Side-chain swaps in an antibody Fv modelled against a Filimonas lacunae protein

The target was a Cro/C1-type HTH DNA-binding domain-containing protein from Filimonas lacunae, possibly represented here by a single domain.

Target sequence: MPRNSTYVKEGILTGKIKTWEQIFDLYSISWIALDSGFRNATLRKKSRDTADFNAKETLKLAALFGLTYGQLHKFNLKCTGNKEYFK

Starting Fv, numbered sequentially along each chain: VH: QVQLQQPGAELVKPGASVRLSCKASGYTDDEDIVYWVRQRPGQGLQSIGGILIEDGLTNFNERFKTKATLTVDKSSSIAYLQLNSLTSEDSAVYYCTRTNPDDYDGAFEYWGQGTLVTVSA VL: DIQMTQTTSSLSASLGDRVTISCRASQDVYNFVNWYQQKPDGTVKLLIYYTSNLQSGVSSRFSGSGSGTDYSLTIKNLEQEDIATYFCQQYLLRPATFGGGTKLEIK

Folding the sequences together gives this model.
Amino acid sequence: MPRNSTYVKEGILTGKIKTWEQIFDLYSISWIALDSGFRNATLRKKSRDTADFNAKETLKLAALFGLTYGQLHKFNLKCTGNKEYFK
Amino acid sequence: QVQLQQPGAELVKPGASVRLSCKASGYTDDEDIVYWVRQRPGQGLQSIGGILIEDGLTNFNERFKTKATLTVDKSSSIAYLQLNSLTSEDSAVYYCTRTNPDDYDGAFEYWGQGTLVTVSA
Amino acid sequence: DIQMTQTTSSLSASLGDRVTISCRASQDVYNFVNWYQQKPDGTVKLLIYYTSNLQSGVSSRFSGSGSGTDYSLTIKNLEQEDIATYFCQQYLLRPATFGGGTKLEIK
């Protein structure tokens, strides 16, 4: 099972990763759960509705991926598909 | 809501291996992680590592990577810590812990009573 | 691994006192810090999670604070039952790590 946090970081920063499913292809949900303390079910649920990640959760996952809070938060907002957030 | 049961003590010889058990009762969830903590006499708590019950994945504190092995038997709800090549420096109390399954925060809310391992010739 | 340091290994205080136990992280842990109490019989209990949240069933005489690398636990109106060793723990990244502990004795 893959555990490539560096590839996740780079894919998010370059725009090659656009979805949490693409994150899970590089860093399996079970490894993320073990490395962060998240529940698999919580990760599955919130990855499909990324606006539900709160600030505390975003900080933890950002630290795990080597991103800033703002970088991961912005990615999660883009996953909702609502361009109005960026006008 | 979760209770963790550990044997009280183990007496072992230097050079041997020992396998410590931690049996969960009450609410359990295969998405839980079982954590292990060591405490040497007169010293503080040291994280050993954790095992994800669902698929047996493990991570370890750096100092325990070669000393310890974690396994779990999902059917019996028993987690195991195996310690290898025992020396007197491995004499300690070993705790198992879990987080609250309804809480994503990851705090160690549930603790076993600990197993005292004594390594003696 | 992220190290947690409690430089005070033991502390002596009187009943009714207020004490503060300090903990320093080797890097910013973004308030992912817990505090635990270990009684003399070896039993361990979660007191505070995420820096300042009081665990259910824990006396409001306990409080936590801090940010960045510096965190503290405060116990007011010390009682005999507070004789214990207190540990901080970071849980930003796993495996989590504990401070060395601060043993509280009541004179």
């Amino acid at each position: 099972m893959p555990r490539n946090s560096t590839y996740v970081k780079e894919g998010i920063l370059t725009g090659k990763i656009k979805t949490w499913e693409q994150i899970f292809d590089l860093y399996s949900i079970s490894w993320i759960a073990l490395d962060s303390g998240f529940r698999n079910a919580t990760l599955r649920k919130k990855s499909r509705d990324t606006a539900d990640f709160n600030a505390k959760e975003t900080l933890k996952l950002a630290a795990l991926f080597g991103l800033t809070y703002g970088q991961l938060h912005k990615f999660n907002l883009k996953c909702t598909g609502n361009k109005e957030y960026f006008k | 809501q979760v209770q963790l049961q550990q044997p009280g003590a183990e007496l072992v010889k230097p050079g041997a291996s020992v396998r410590l058990s931690c049996k969960a009762s009450g609410y359990t969830d295969d998405e839980d992680i079982v954590y292990w903590v060591r405490q040497r006499p007169g010293q503080g708590l040291q994280s050993i590592g954790g095992i994800l019950i669902e698929d047996g994945l493990t991570n370890f504190n750096e100092r325990f990577k070669t000393k310890a092995t974690l396994t779990v038997d999902k059917s019996s709800s028993i987690a195991y810590l195996q310690l290898n090549s025992l020396t007197s420096e491995d004499s300690a109390v070993y705790y198992c812990t879990r987080t609250n399954p309804d809480d994503y925060d990851g705090a160690f809310e549930y603790w076993g009573q600990g197993t005292l391992v004594t390594v003696s010739a | 691994d992220i190290q947690m340091t409690q430089t005070t290994s033991s502390l002596s205080a009187s009943l009714g006192d207020r004490v503060t136990i300090s903990c320093r992280a080797s890097q910013d842990v973004y308030n992912f810090v817990n505090w635990y109490q270990q009684k003399p019989d070896g039993t361990v209990k979660l007191l505070i999670y995420y820096t300042s949240n009081l665990q259910s069933g824990v006396s409001s005489r306990f409080s936590g604070s801090g940010s960045g690398t510096d965190y503290s636990l405060t116990i007011k109106n010390l009682e005999q039952e507070d004789i214990a060793t207190y540990f901080c723990q970071q849980y930003l990244l796993r495996p989590a790590t504990f401070g060395g502990g601060t043993k509280l004795e009541i004179k």

All structures and effects described here were computed, and no binding was measured.

1. The swap D105L, in heavy-chain CDR-H3 of the starting design, was expected to enhance affinity. The aspartate had formed a salt bridge with target K56. Leucine instead packed against target F38 and E57, and its backbone hydrogen-bonded to target K60. Nearby, heavy-chain D102 gained a salt bridge with target R39, although some contacts were lost, including the hydrogen bond from heavy-chain E54 to target N40. A site bordered by a phenylalanine and a glutamate probably suited a nonpolar side chain better than an acid. This mutant became the template.

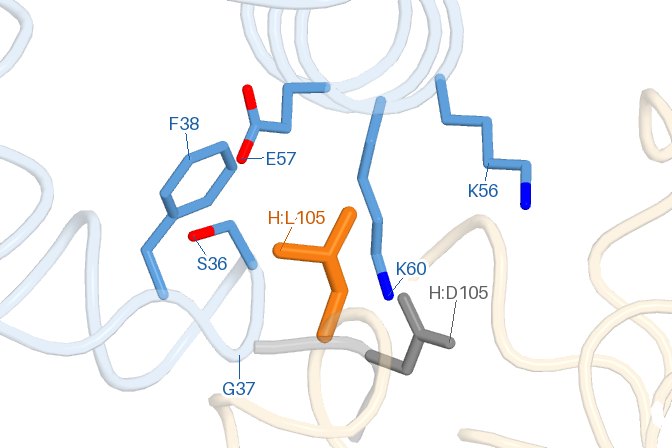
Heavy-chain D105L beside target F38, K56, E57 and K60, with the old side chain in gray, the new one in orange and target residues in blue. Here and below, any dashes link polar atoms that lie close in one sampled model; some don't hold up in repeat predictions, and the text doesn't count them.

2. A mutant combining heavy-chain D55M (CDR-H2) with light-chain R94D (CDR-L3) was predicted to bind far more weakly. In the template, D55 hydrogen-bonded to target S30 and R94 lay against target D35. The mutant could not be placed reliably on the target. Methionine is a poor partner for a serine hydroxyl, and an aspartate near target D35 might be repelled, but the two effects could not be separated. Neither swap was kept.

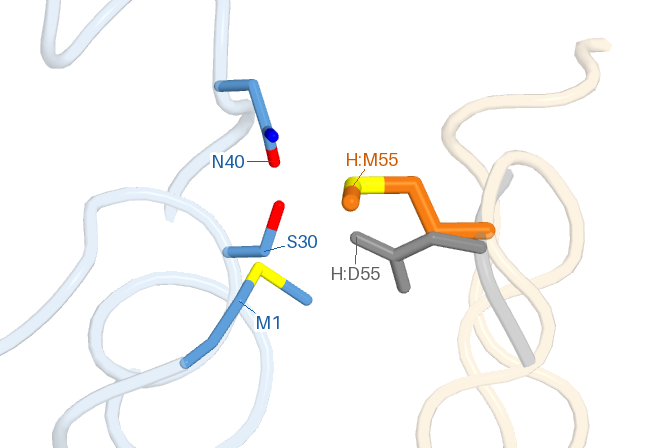
Heavy-chain D55M laid onto the template's pose, near target M1, S30 and N40.

3. With heavy-chain D55N (CDR-H2) and D102K (CDR-H3) together, predicted affinity was much lower. D55 had hydrogen-bonded to target S30, while D102 had packed and formed a salt bridge with target R39. The Fv now adopted another pose, in which N55 only grazed target K78 and K102 brushed target T68 and Q71. A lysine facing an arginine was a plausible cause, though the asparagine may have contributed. The template was retained.

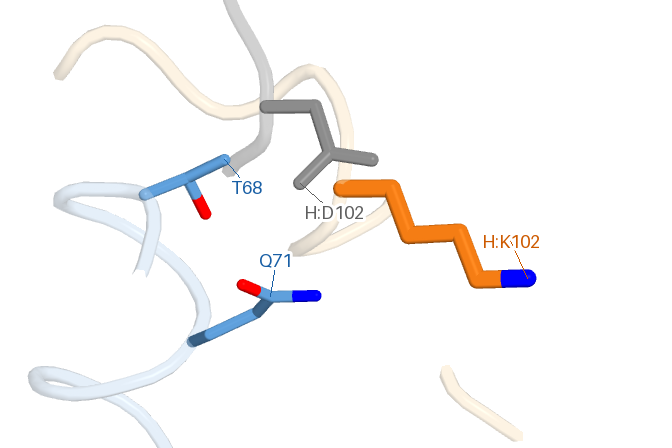
Heavy-chain D102K near target T68 and Q71, with the template laid onto the mutant's pose.

4. For heavy-chain P101E, in CDR-H3, the predicted effect was positive. Proline had rested against target F38 and R39, whereas glutamate made only marginal contact with R39. Elsewhere, heavy-chain E31 recovered its packing on target A41. These contacts did not readily explain the gain, although removing the rigid proline may have let the loop settle more favorably. The swap was carried into the template.

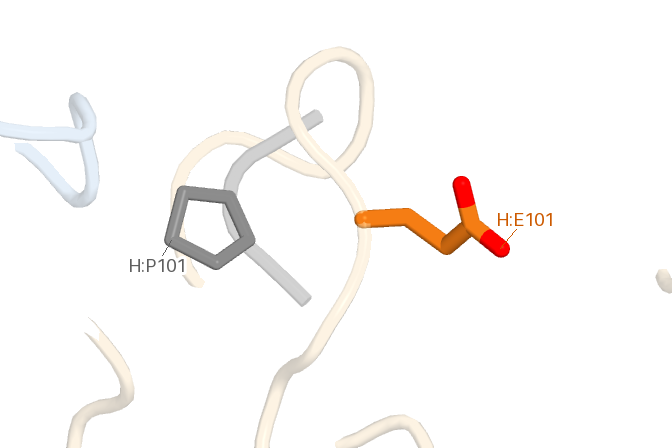
Heavy-chain P101E, with the previous template laid onto the mutant's pose and no target residue close enough to be drawn.

5. Heavy-chain G50N, in CDR-H2, was expected to reduce affinity sharply. The glycine had been just within reach of target L34, but in the mutant's altered pose the asparagine lay loosely beside target L77. Heavy-chain N59 lost its hydrogen bond to target D35, and heavy-chain D102 its salt bridge with target R39. The original arrangement may have left no room for asparagine here, and glycine was kept.

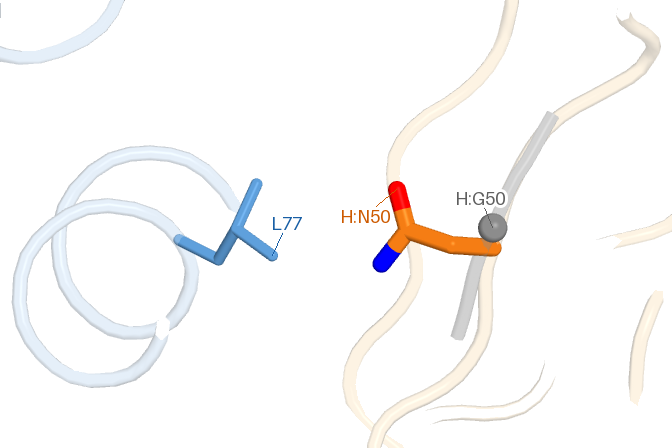
Heavy-chain G50N near target L77, with the template laid onto the mutant's pose.

6. Predicted affinity was far lower when light-chain Y91D and L93W were introduced together in CDR-L3. Position 91 kept its backbone hydrogen bond to target K60. However, leucine 93 had packed on target A63, and tryptophan only skimmed target D35, A63 and L64. Despite some new contacts, heavy-chain E31 lost its hydrogen bond to the backbone of target N40, and heavy-chain D102 came away from target R39. Either the added bulk at 93 or the exchange of a ring for a charge at 91 could have unseated the Fv. Both swaps were discarded.

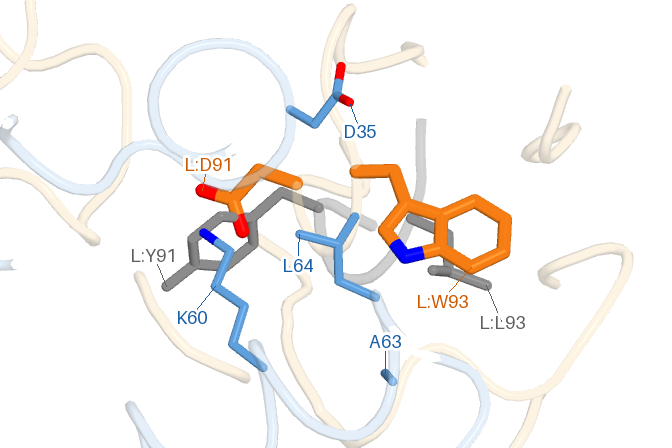
Light-chain Y91D and L93W with target D35, K60, A63 and L64.

7. The mutant carrying light-chain R94L and A96Y, both in CDR-L3, was predicted to bind more tightly. In the template, R94 formed a salt bridge with target D35 but also sat close to the like charge of target R3. Leucine preserved the packing on D35 while shedding both charge interactions. A96 had made no lasting contact, whereas tyrosine reached far enough to hydrogen-bond to target K60. Heavy-chain D103 also gained a salt bridge with target K56. Relief of repulsion and the new hydrogen bonding may both have helped, but neither swap was tested alone. The pair entered the template.

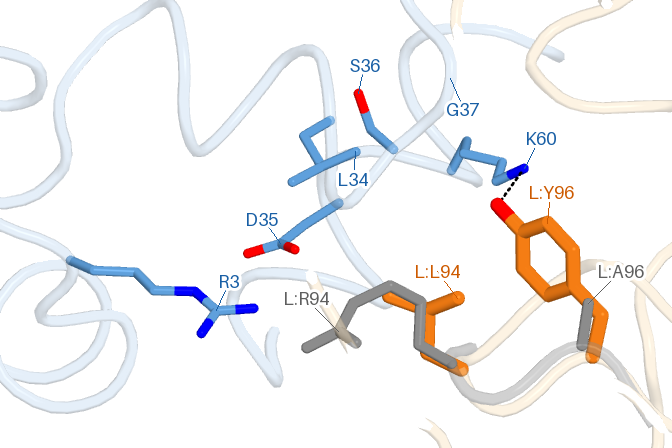
Light-chain R94L and A96Y with target R3, L34, D35, S36, G37 and K60.

8. The predicted effect of light-chain Y50D, in CDR-L2, was negative. Tyrosine had packed against target K56. Aspartate maintained contact and added a salt bridge, and light-chain Y91 gained a hydrogen bond to the same lysine, but heavy-chain D103 lost its own salt bridge there. The new acid thus appeared to replace an existing partner, while giving up a ring well suited to lying along a lysine side chain. The template kept its tyrosine.

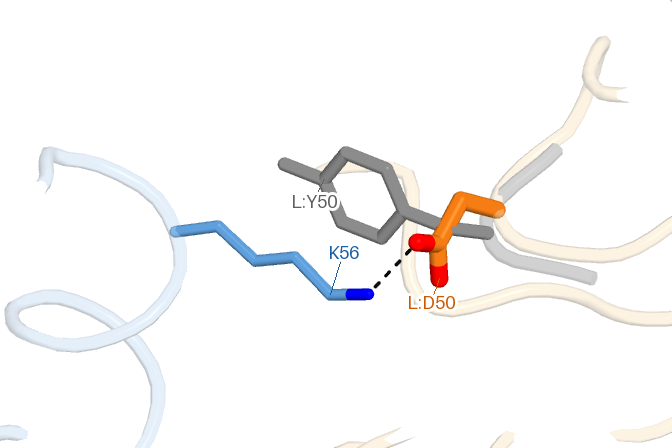
Light-chain Y50D beside target K56.

9. Heavy-chain I51F, in CDR-H2, left predicted affinity essentially unchanged. Isoleucine and phenylalanine alike made only faint contact with target L34, so the larger side chain apparently found little to grip. Added packing of heavy-chain D55 on target S30 and of light-chain F32 on target L59 brought no clear benefit. The swap was not adopted.

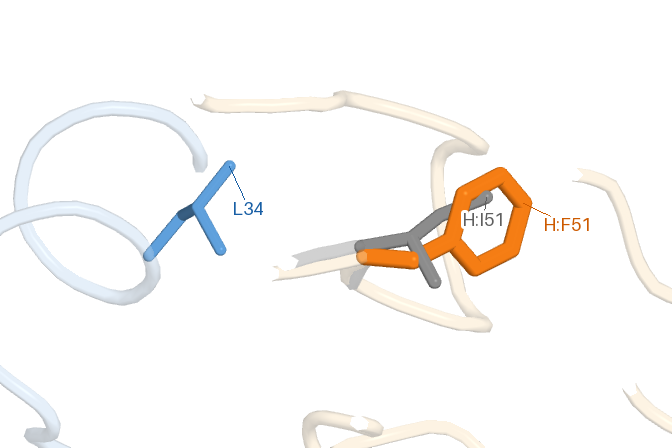
Heavy-chain I51F beside target L34.

10. For light-chain Y91F, in CDR-L3, the predicted effect was neutral. The hydrogen bond to target K60 came from the backbone and survived removal of the tyrosine hydroxyl, which therefore seemed dispensable. Heavy-chain T99 gained a backbone hydrogen bond to target R39 without altering the outcome, and the template stayed as it was.

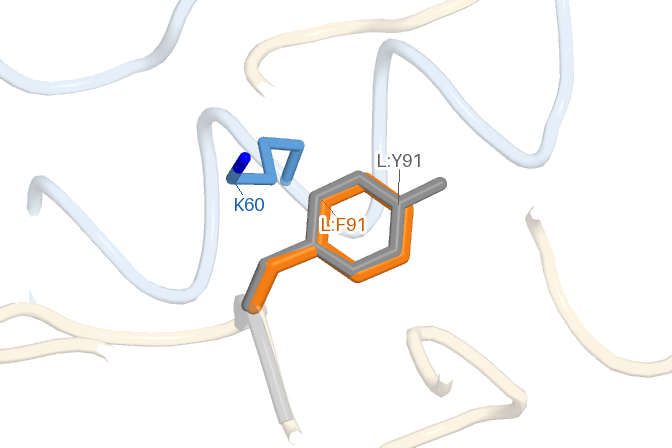
Light-chain Y91F beside target K60.

11. Heavy-chain T99S and L105K, combined in CDR-H3, were expected to reduce affinity greatly. T99 had scarcely reached target R39, but L105 had packed against target F38, K56 and E57 and hydrogen-bonded through its backbone to target K60. No dependable pose emerged for the mutant. Placing a positive charge in a packing site flanked by target lysines was the likelier cause, although the serine was not tested separately. Neither swap was retained.

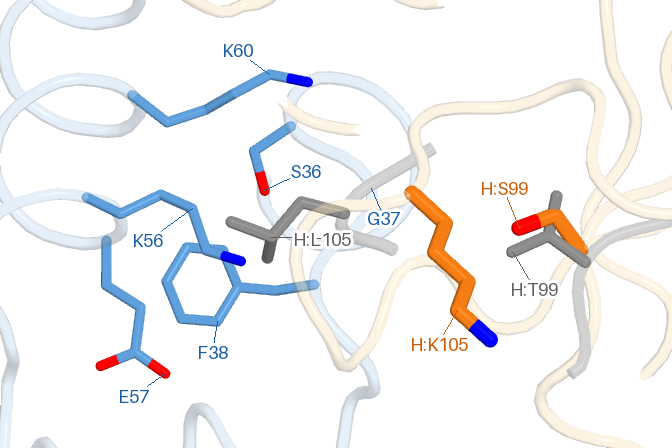
Heavy-chain T99S and L105K laid onto the template's pose, near target F38, K56, E57 and K60.

12. With light-chain Y50E, in CDR-L2, the Fv was predicted to bind more weakly. Like the aspartate of mutant 8, glutamate packed on target K56 and formed a salt bridge that tyrosine could not, while heavy-chain D103 lost its own. The hydrogen bond from heavy-chain N59 to target D35 also disappeared. The similar result with acids of different length suggested that the position favored the aromatic ring over a negative charge. Tyrosine again remained.

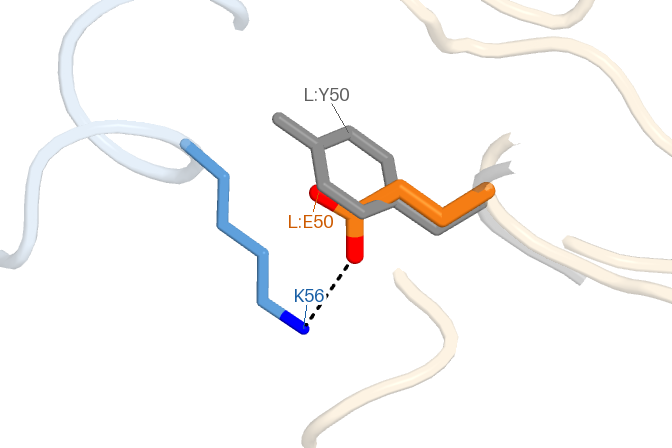
Light-chain Y50E beside target K56.

13. Heavy-chain Y35W (CDR-H1) together with E101Q (CDR-H3) produced no appreciable change in predicted affinity. Tyrosine had lightly touched target L34 and G37, and tryptophan packed more fully on L34, while glutamine lost the glutamate's slight contact with target R39. Heavy-chain L52 no longer packed on target L34, and the heavy-chain N59 and D103 links to target D35 and K56, respectively, were lost. Gains and losses may have cancelled. The result also hinted that neither the charge at 101 nor the D103 salt bridge was essential. The pair was set aside.

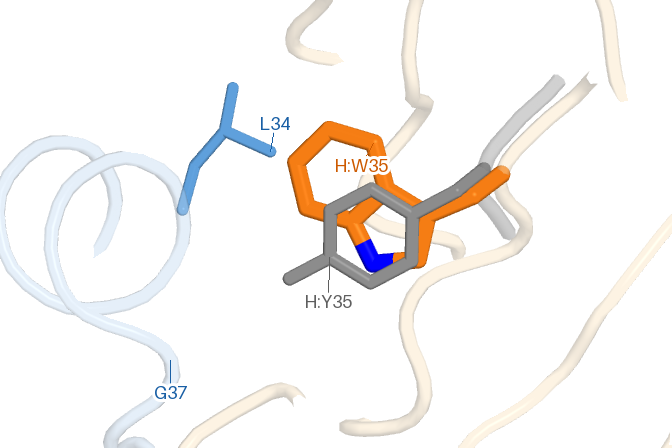
Heavy-chain Y35W with target L34 and G37.

14. Predicted affinity was about the same after heavy-chain E31Q, in CDR-H1. Glutamine kept the hydrogen bonds to the backbone of target N40 and A41, but lost the glutamate's packing on them and its salt bridge with target R39. Other heavy-chain acids around R39 may have made this charge redundant. The template was left unchanged.

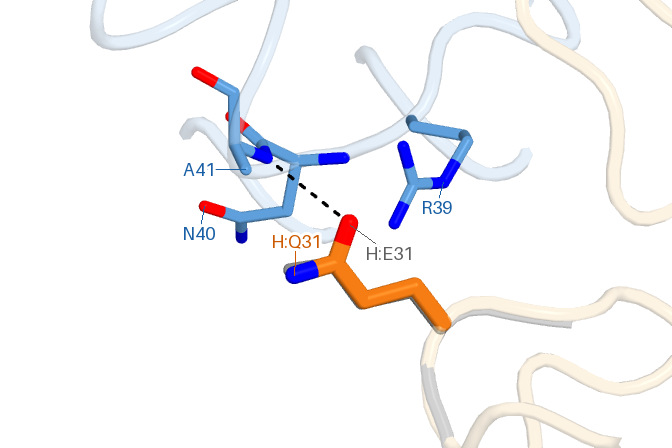
Heavy-chain E31Q with target R39, N40 and A41.

15. The mutant with heavy-chain T58Q (CDR-H2) and light-chain Y91Q (CDR-L3) was predicted to bind much more weakly. T58 had lain at the fringe of target R3, W31 and L34, whereas Q58 packed on target F86, indicating a displaced Fv. Q91 lost the backbone hydrogen bond to target K60 and merely brushed target A55. Light-chain Y96 also parted from target K60, and heavy-chain D103 from target K56. Alongside mutants 6 and 10, this suggested that a ring at 91 supported the pose, though both polar replacements came with a second swap. The pair was dropped.

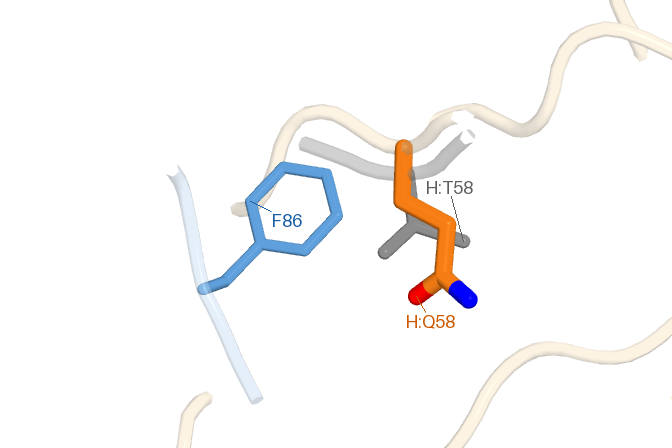
Heavy-chain T58Q near target F86, with the template laid onto the mutant's pose.

The best design overall was mutant 7, carrying heavy-chain P101E and D105L and light-chain R94L and A96Y. Its interface was modelled with confidence, and its predicted affinity was far higher than that of the starting Fv.

Final sequence: VH: QVQLQQPGAELVKPGASVRLSCKASGYTDDEDIVYWVRQRPGQGLQSIGGILIEDGLTNFNERFKTKATLTVDKSSSIAYLQLNSLTSEDSAVYYCTRTNEDDYLGAFEYWGQGTLVTVSA VL: DIQMTQTTSSLSASLGDRVTISCRASQDVYNFVNWYQQKPDGTVKLLIYYTSNLQSGVSSRFSGSGSGTDYSLTIKNLEQEDIATYFCQQYLLLPYTFGGGTKLEIK

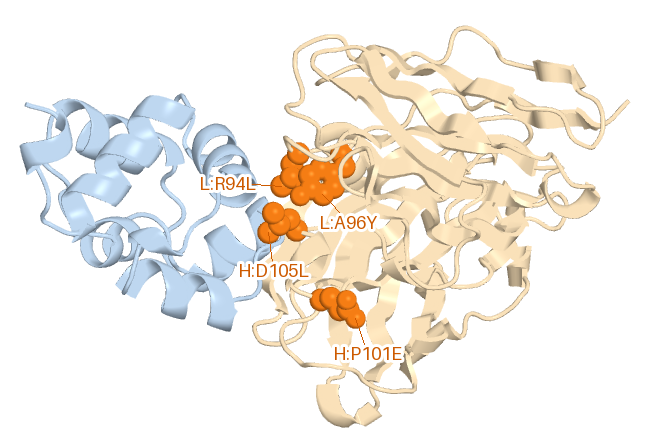
The whole final complex, with the target in pale blue, the Fv in pale orange and side chains that differ from the start as orange spheres.

For this target, the predictions favored acids around target R39, supplied by heavy-chain D29, E31, D32 and D102, although a neutral hydrogen-bonding side chain sufficed at 31. Near target F38 and E57, they favored leucine at heavy-chain 105. Around target K56 and K60 they favored aromatic residues at light-chain 50 and probably 91, together with the pairing of light-chain L94 against target D35 and Y96 reaching target K60. The helix spanning target S30 to D35 was held by nonpolar heavy-chain I33, L52 and L57 and by hydrogen bonds from heavy-chain D55 and N59, while light-chain L92 and L93 covered target A63.

The predictions argued against acids at light-chain 50 and against replacing heavy-chain G50 with asparagine. Less certainly, because the swaps came in pairs, they disfavored lysine at heavy-chain 102 or 105, loss of heavy-chain D55, glutamine at heavy-chain 58, polar residues at light-chain 91, tryptophan at light-chain 93 and aspartate at light-chain 94. Forming a salt bridge was not by itself enough to raise predicted affinity.